# Shaping a minibinder against a beetle F-box protein

A phenylalanine juts from a short helix near the target's C-terminus, at one end of a hydrophobic patch bordered by charged side chains. The target is F-box/LRR-repeat protein 7-like isoform X3 from Aethina tumida, possibly just one domain of it.

Target sequence: MDRLPEALILNMFKKLPPKDLYQVQMVCSQWRRIAFSPILWKVIDANAEVPTKVLKQLIQNAHLLEELILQDRKDVDEILCLVAEYPSNLKVLKLFNCWGTNDCQNIAHSGLIKMVKVCPMLCTFHFDQCLEEVSFDFLRILSRKEGASIYFREVRVII

Starting minibinder, 92 residues: QMEEHPSILNATPAQQKRRFRLAFEFNAKLMEIKAEDDPDMTPEKLADKYRKLGMARRAYDVLMAAIDAGESKAVVQERAQDLQDAVNDMAN

Computed backbone of the complex, before any changes:
Amino acid sequence: MDRLPEALILNMFKKLPPKDLYQVQMVCSQWRRIAFSPILWKVIDANAEVPTKVLKQLIQNAHLLEELILQDRKDVDEILCLVAEYPSNLKVLKLFNCWGTNDCQNIAHSGLIKMVKVCPMLCTFHFDQCLEEVSFDFLRILSRKEGASIYFREVRVII
Amino acid sequence: QMEEHPSILNATPAQQKRRFRLAFEFNAKLMEIKAEDDPDMTPEKLADKYRKLGMARRAYDVLMAAIDAGESKAVVQERAQDLQDAVNDMAN
């Protein structure tokens, strides 16, 4: 039998940079299953090179997710809706150069509000090149949440 | 050695101004929300909050002018700190 033990494969995957980890799921069914192990995905950092389908599959399995970074994407409304449906330990959301959909630059405020309501540990937000307007409802919910922070890159909003 | 934060080093003046504008606008909206939600708010406290908002807006205007004038990164950082201090005072 030429297959490696699952524990060894997992230890290999823990050492991979994120860009390579996204690729190993294509090798075989064993590697795909191990590559979606929750312990590998406390941080998801997905740019435009990560297909929407792959990202959605990761989120459905990332029960230990603490930080979600989305960069240069136009599927953010869909992704945030999915994150709200799958419980996690999400603490930090970062959105850089992101659109809600291919046709709509604004990210749906209802999605952000729902995430704050269903993710009790979510309190830190980083934005750049997105969210030109945010509803008073979103800001009101954050103002009542202990330890909440918003950043526009290095520029902090005092909450 | 100039090992400053990458977003500052790579940001155009327009990008810098946009980040500060959004942060300032969010801070102003948050001041209004907190005042509206404060059961102990008085007209005197509210007037003081708007006075501090005015001070923060002046610091914001000075920062925008510094960026437009092409001032050094050290000067822009000092003006940004002045704005942050004024916003902190408004928020407290």

The structures are computed, as is every verdict on whether a mutation strengthens, weakens or preserves binding; nothing is measured. Each mutant is compared with the reference, the best design so far, and its mutations carry forward only if it becomes the new reference. All mutations are in the binder, and residues numbered above 92 always belong to the target.

## Along the binder's first helix

What do Lys34→Glu and Asp37→Glu do to the starting design?

Result: The mutant ranks far worse. In the reference, Lys34 rests against target Ile159, and Asp37 forms salt bridges with Arg140 and Arg144. The mutant has no reliable modelled placement. Extra negative charge near the target's C-terminus may be unwelcome, but neither mutation is tested alone.

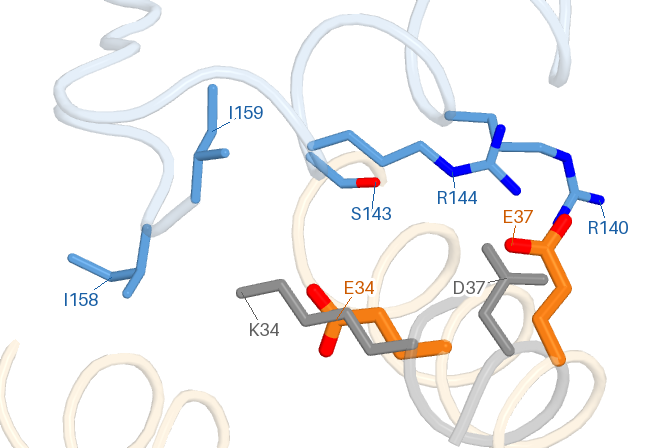
Lys34→Glu and Asp37→Glu are overlaid on the reference pose, with old side chains gray, new ones orange, and target residues, including Arg140, Arg144 and Ile159, blue. The close-ups each come from a single predicted structure, whose polar contacts are dashed; some don't hold up in repeat predictions, and the text doesn't count them.

How do Ile8→Lys, Arg19→Ser and Leu30→Phe fare?

Result: This mutant ranks better and becomes the reference. Phe30 keeps leucine's contacts with target Leu139 and Ile159 and also reaches Phe136, Ser143 and Val157. Ser19 trades a salt bridge with Asp128 for hydrogen bonds to that residue and the Gln129 backbone, removing a positive charge beside Arg153. Lys8 finds Phe96. The binder shifts and loses its salt bridges to Glu132. Fuller packing or less repulsion could explain the gain.

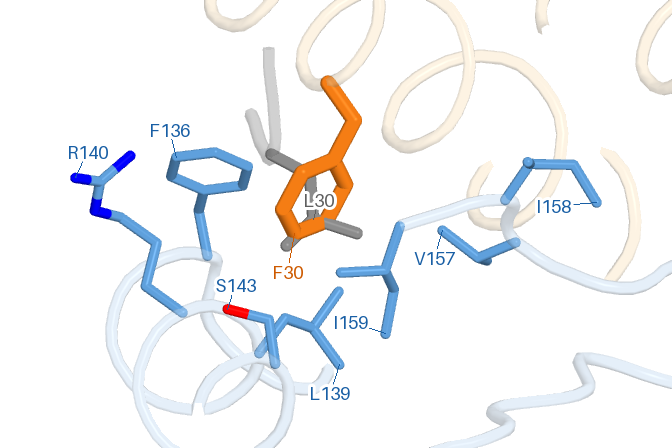
Leu30→Phe is shown among target Phe136, Leu139, Ser143, Val157 and Ile159.

What follows from Lys8→Val, Gln15→Leu and Ala23→Trp?

Result: The combination is predicted to be very harmful. The old residues touch target Phe96, Gln129 and Val155, respectively, and no trustworthy complex emerges without them. Tryptophan may be too large for alanine's place against Val155, though the other mutations could contribute.

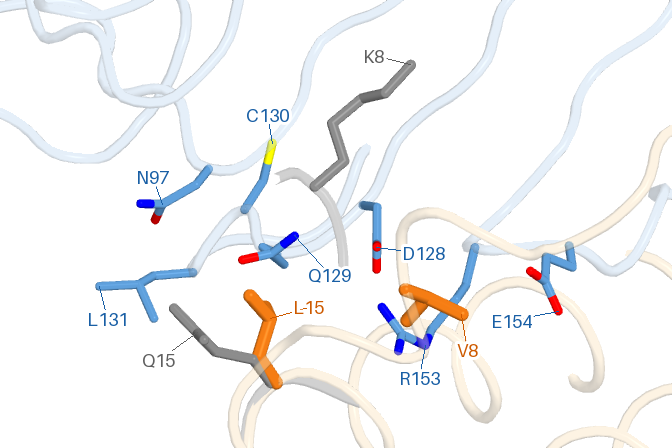
Lys8→Val and Gln15→Leu are overlaid on the reference pose near target Asn97, Gln129 and Arg153.

Where do His5→Asp, Ser19→Arg and Phe26→Thr leave the design?

Result: It ranks about level with the reference, which stays. Position 5 exchanges contact with target Gln71 for a salt bridge to Arg153, and Arg19 again pairs with Asp128. Thr26 touches Leu139, Phe152 and Val157 as phenylalanine does, suggesting that an aromatic ring is optional here.

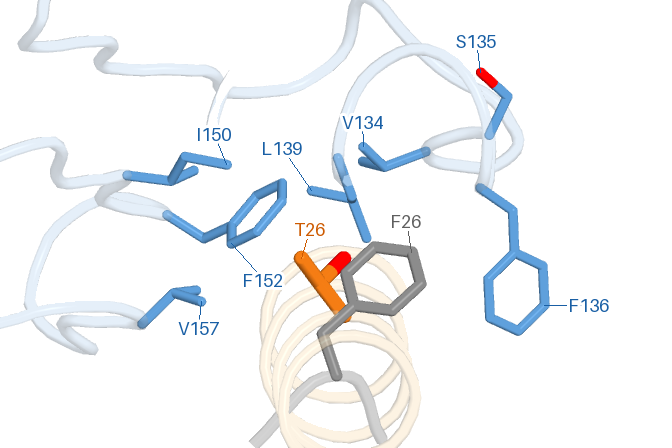
Phe26→Thr faces target Leu139, Phe152 and Val157.

What is the effect of Met2→Arg, Gln16→Arg and Arg21→Val?

Result: The mutant scores far below the reference. Beforehand, Met2 touches target Glu154, Gln16 touches Arg153, and Arg21 has no consistent partner. Arg16 might repel Arg153, but the new placement is too uncertain to show this.

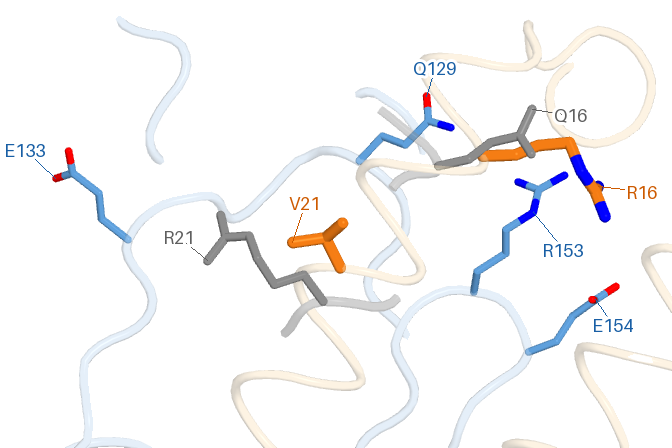
Gln16→Arg and Arg21→Val appear with target Gln129, Glu133, Arg153 and Glu154.

## Opposite target Leu139 and Phe152

How does the design respond to Met2→Glu, Lys8→Ala and Phe30→His?

Result: It is far inferior by the score. No dependable pose remains. Phe30 lies among target Phe136, Leu139, Val157 and Ile159, where polar histidine would probably be a poor fit. Glu2 also brings a like charge toward Glu154, and Ala8 may not reach Phe96, so the cause is unresolved.

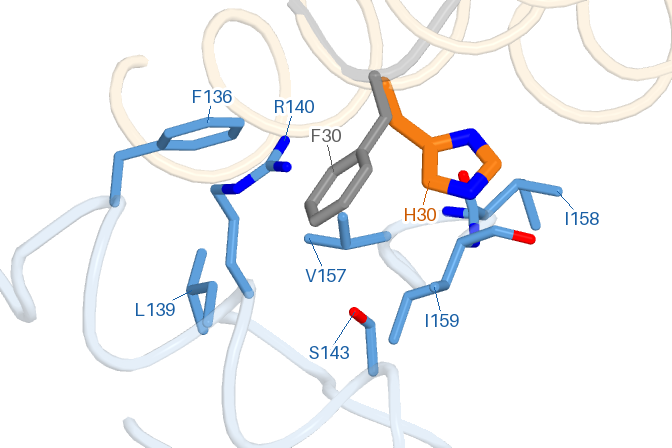
Phe30→His is overlaid on the reference pose beside target Phe136, Leu139, Val157 and Ile159.

What happens with Ser19→Arg, Phe26→Ser and Phe30→Val?

Result: The mutant scores above the reference and replaces it. Arg19 regains its salt bridge to target Asp128, despite nearby Arg153. Binder Gln15 and Arg18 gain hydrogen bonds to the Gln129 backbone and Asn106, respectively. Meanwhile, Ser26 retains only Val157, and Val30 only Leu139 and Ile159. The polar gains may outweigh the reduced packing, but no single mutation can take the credit.

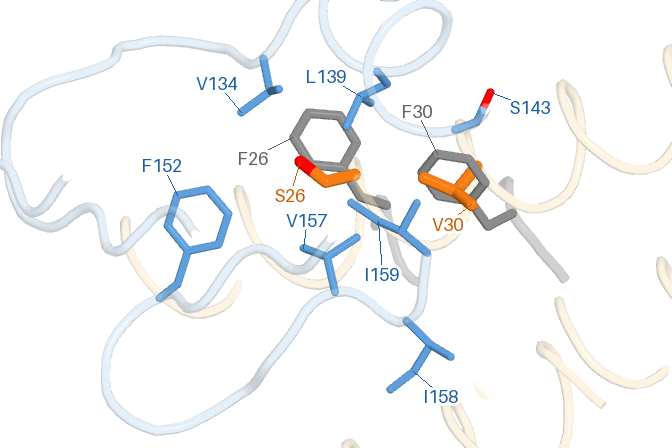
Phe26→Ser and Phe30→Val are shown against target Leu139, Phe152, Val157 and Ile159.

What comes of Leu22→Asn, Ser26→Ile and Ala91→Trp?

Result: Together they rank far worse. In the reference, Leu22 nestles against target Leu131, Glu133 and Phe152, Ser26 meets Val157, and Ala91 meets Ile158. The mutant cannot be placed reliably. Losing leucine's hydrophobic surface is one plausible cause, and crowding by the larger replacements is another.

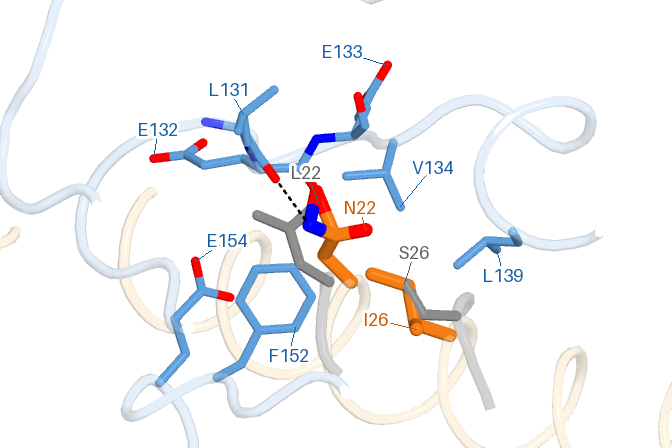
Leu22→Asn and Ser26→Ile appear beside target Leu131, Glu133, Leu139 and Phe152.

How do Leu22→Gln, Asn88→Gln and Ala91→Gly compare with the reference?

Result: The mutant scores far below it. Gln22 gives up leucine's packing for a hydrogen bond to the target's Glu132 backbone. In the binder's third helix, position 88 loses its glancing contact with Arg156 and Ile158, and Gly91 no longer reaches Ile158. The binder shifts, breaking the hydrogen bonds to Gln129 and Asn106. The new polar contact seems poor compensation.

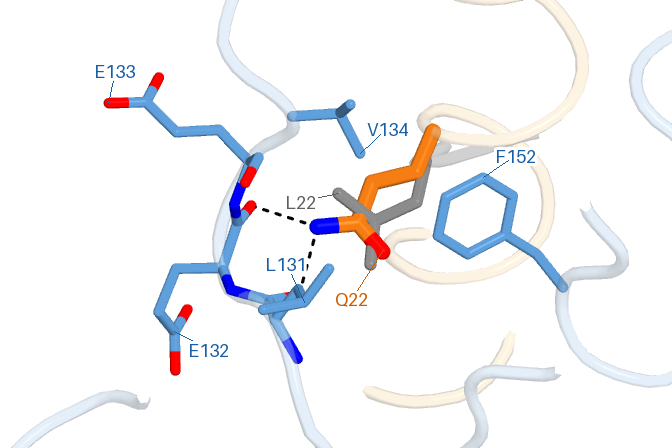
Leu22→Gln is drawn with target Leu131, Glu132, Glu133 and Phe152.

What about Leu22→Phe, Ile33→Val and Gln84→Tyr?

Result: These are predicted to be strongly harmful together. Phe22 leaves target Leu131 and adds Val134, Glu154 and Val155, while Val33 keeps isoleucine's partners. Tyr84 swaps a hydrogen bond to the Arg156 backbone for one to Glu154. The pose moves, again losing the bonds to Gln129 and Asn106, so the larger rings may gain contacts at the cost of displacing the helix.

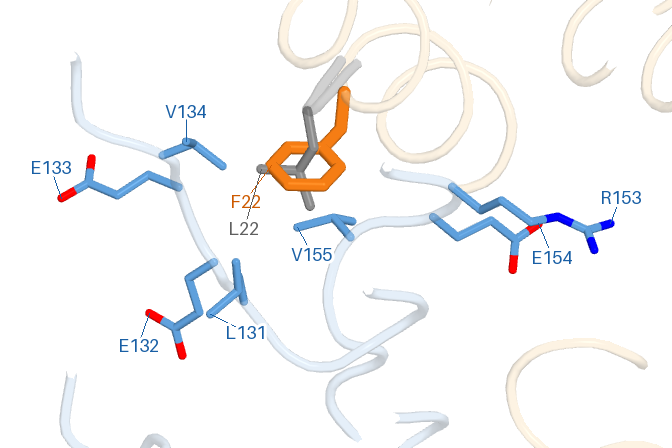
Leu22→Phe sits among target Leu131, Glu133, Val134, Glu154 and Val155.

Where does a mutant with Arg21→Tyr, Ser26→Val and Lys29→Ile rank?

Result: It ranks far worse. Arg21 holds target Glu132 by a salt bridge and a backbone hydrogen bond, whereas tyrosine only grazes it. Ile29 keeps contact with Phe136 and Leu139 but cannot replace lysine's hydrogen bond to the Val134 backbone. Binder Arg18 loses hydrogen bonds too. Val26 adds contact with Val134, Leu139 and Phe152, apparently too little to offset the polar losses.

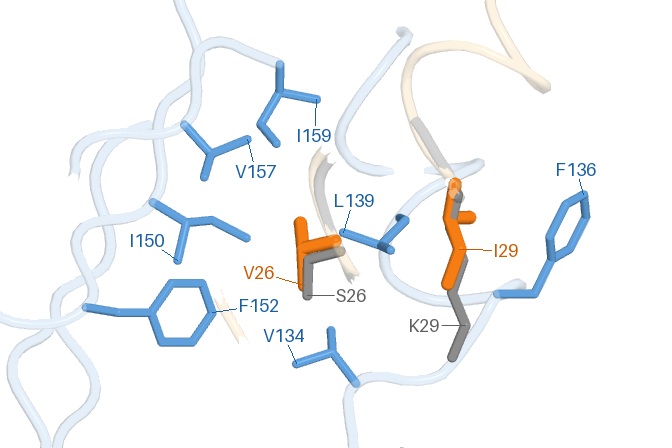
Ser26→Val and Lys29→Ile face target Val134, Phe136, Leu139 and Phe152.

## The target's last strand and the charged rim

What do Glu4→Val and Val30→Leu bring?

Result: The mutant is superior by the score and becomes the reference. Leu30 touches target Leu139 and Ile159, as valine does. Val4 only brushes Glu154 and Val155, where glutamate has no stable contact. The larger change lies elsewhere: the pose shifts, binder Gln1 forms a backbone hydrogen bond with Ile158, and Met2 meets Val155, while the bonds to Asn106 and the Gln129 backbone disappear. Valine favors strands and may help the binder's N-terminus pair with the target, although its effect is not isolated.

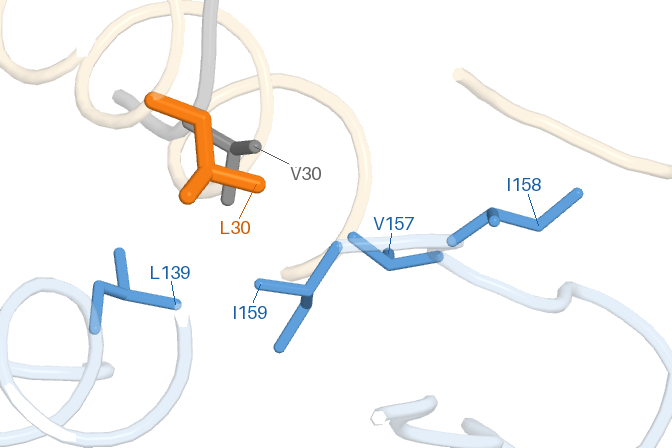
Val30→Leu is shown with target Leu139, Val157, Ile158 and Ile159.

How do His5→Asp, Thr12→Ser and Asp89→Glu affect the design?

Result: They are predicted to be harmless, with no clear gain, so the reference stands. Position 5 keeps its backbone hydrogen bond to target Glu154, which needs no particular side chain. Positions 12 and 89 have no lasting target contact before or after.

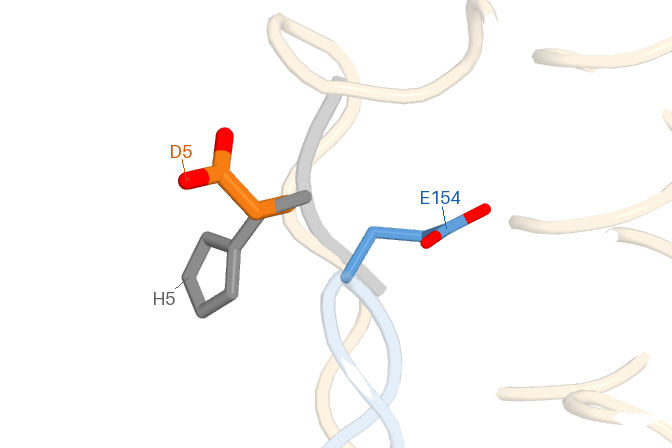
His5→Asp lies beside target Glu154.

What is the outcome of Gln16→Tyr, Arg18→Phe and Lys29→Val?

Result: The mutant is far inferior by the score. In the reference, Gln16 only skims target Glu154, but Arg18 pairs with Glu132 and bonds to the Leu131 backbone. Lys29 does likewise with Glu133 and the Val134 backbone. Hydrophobic side chains can do neither job, which may explain why no convincing pose survives.

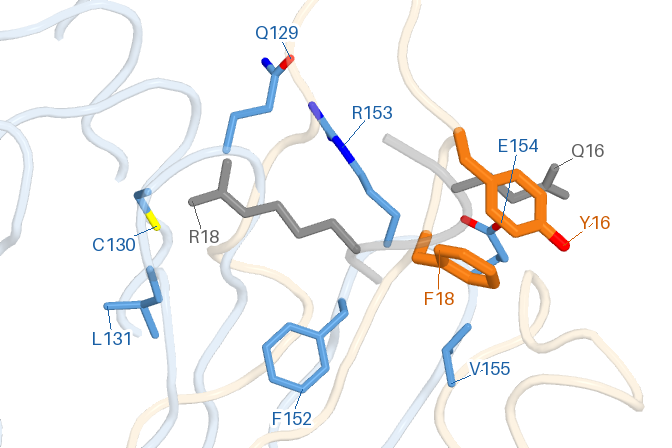
Gln16→Tyr and Arg18→Phe are overlaid on the reference pose near target Gln129, Leu131 and Glu154.

How do Gln16→Met and Glu36→Asp fare?

Result: The mutant scores about the same and is not carried forward. Met16 touches target Glu154 as lightly as glutamine does. The shorter Asp36 loses the salt bridge to Arg140, suggesting that this peripheral pairing contributes little.

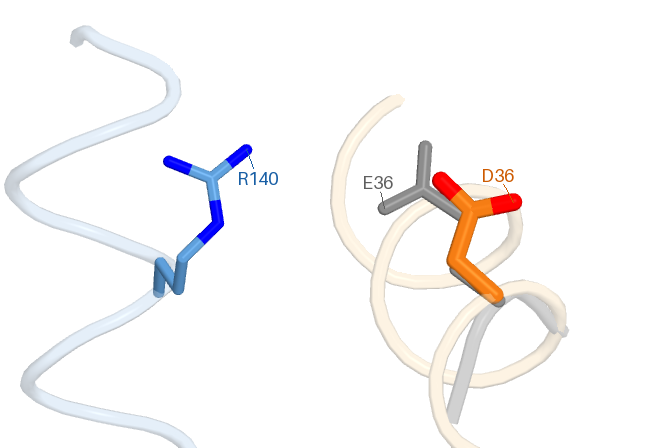
Glu36→Asp is drawn with target Arg140.

What follows from Glu3→Gln, Ser26→Tyr and Ile33→Pro?

Result: This mutant ranks far worse. Its placement is uncertain, and each mutation offers a possible reason. Gln3 lacks the charge for glutamate's salt bridge to target Arg156. Tyr26 may crowd Leu139 and Val157, although phenylalanine fits there in earlier designs. Proline probably distorts the helix where Ile33 meets Phe136, Leu139 and Arg140.

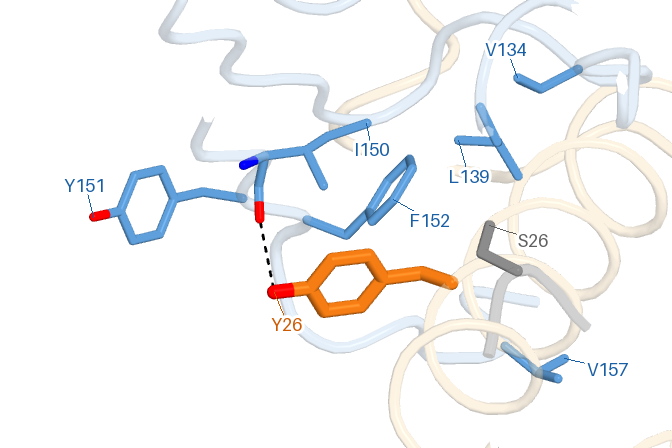
Ser26→Tyr appears among target Val134, Leu139, Phe152 and Val157.

## The whole interface

The best design overall is the reference produced by Glu4→Val and Val30→Leu. It ranks far better than the start, and its interface is predicted with confidence. Because positions 19 and 30 return to their original residues, its net mutations are Glu4→Val, Ile8→Lys and Phe26→Ser.

Final sequence: QMEVHPSKLNATPAQQKRRFRLAFESNAKLMEIKAEDDPDMTPEKLADKYRKLGMARRAYDVLMAAIDAGESKAVVQERAQDLQDAVNDMAN

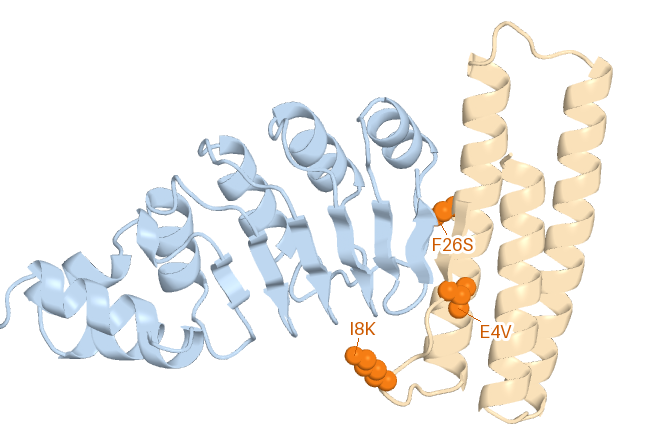
The final complex shows the target in pale blue and the binder in pale orange, with side chains that differ from the start as orange spheres.

The predictions favor a binder helix that lays hydrophobic side chains across target Phe136, Leu139, Phe152, Val155 and Ile159. Phe20, Leu22, Ala23, Leu30 and Ile33 provide that face. Position 30 accepts leucine, valine or phenylalanine in different settings, and position 26 can be as small as serine.

Beside this face, they favor long, positively charged side chains: binder Arg18, Arg19, Arg21 and Lys29 engage the acidic groups and exposed backbone of the target loop from Asp128 to Val134. They also favor an N-terminal strand paired with target Glu154 through Ile158, with binder Glu3 facing Arg156. The side chains at binder positions 5, 12, 36 and 89 appear more forgiving.

Since the mutations come in groups, the cautions are inferences. The predictions disfavor replacing the basic residues with hydrophobic ones, making Leu22 polar or aromatic, and putting tryptophan at 23, histidine at 30, proline at 33, or glutamates at both 34 and 37.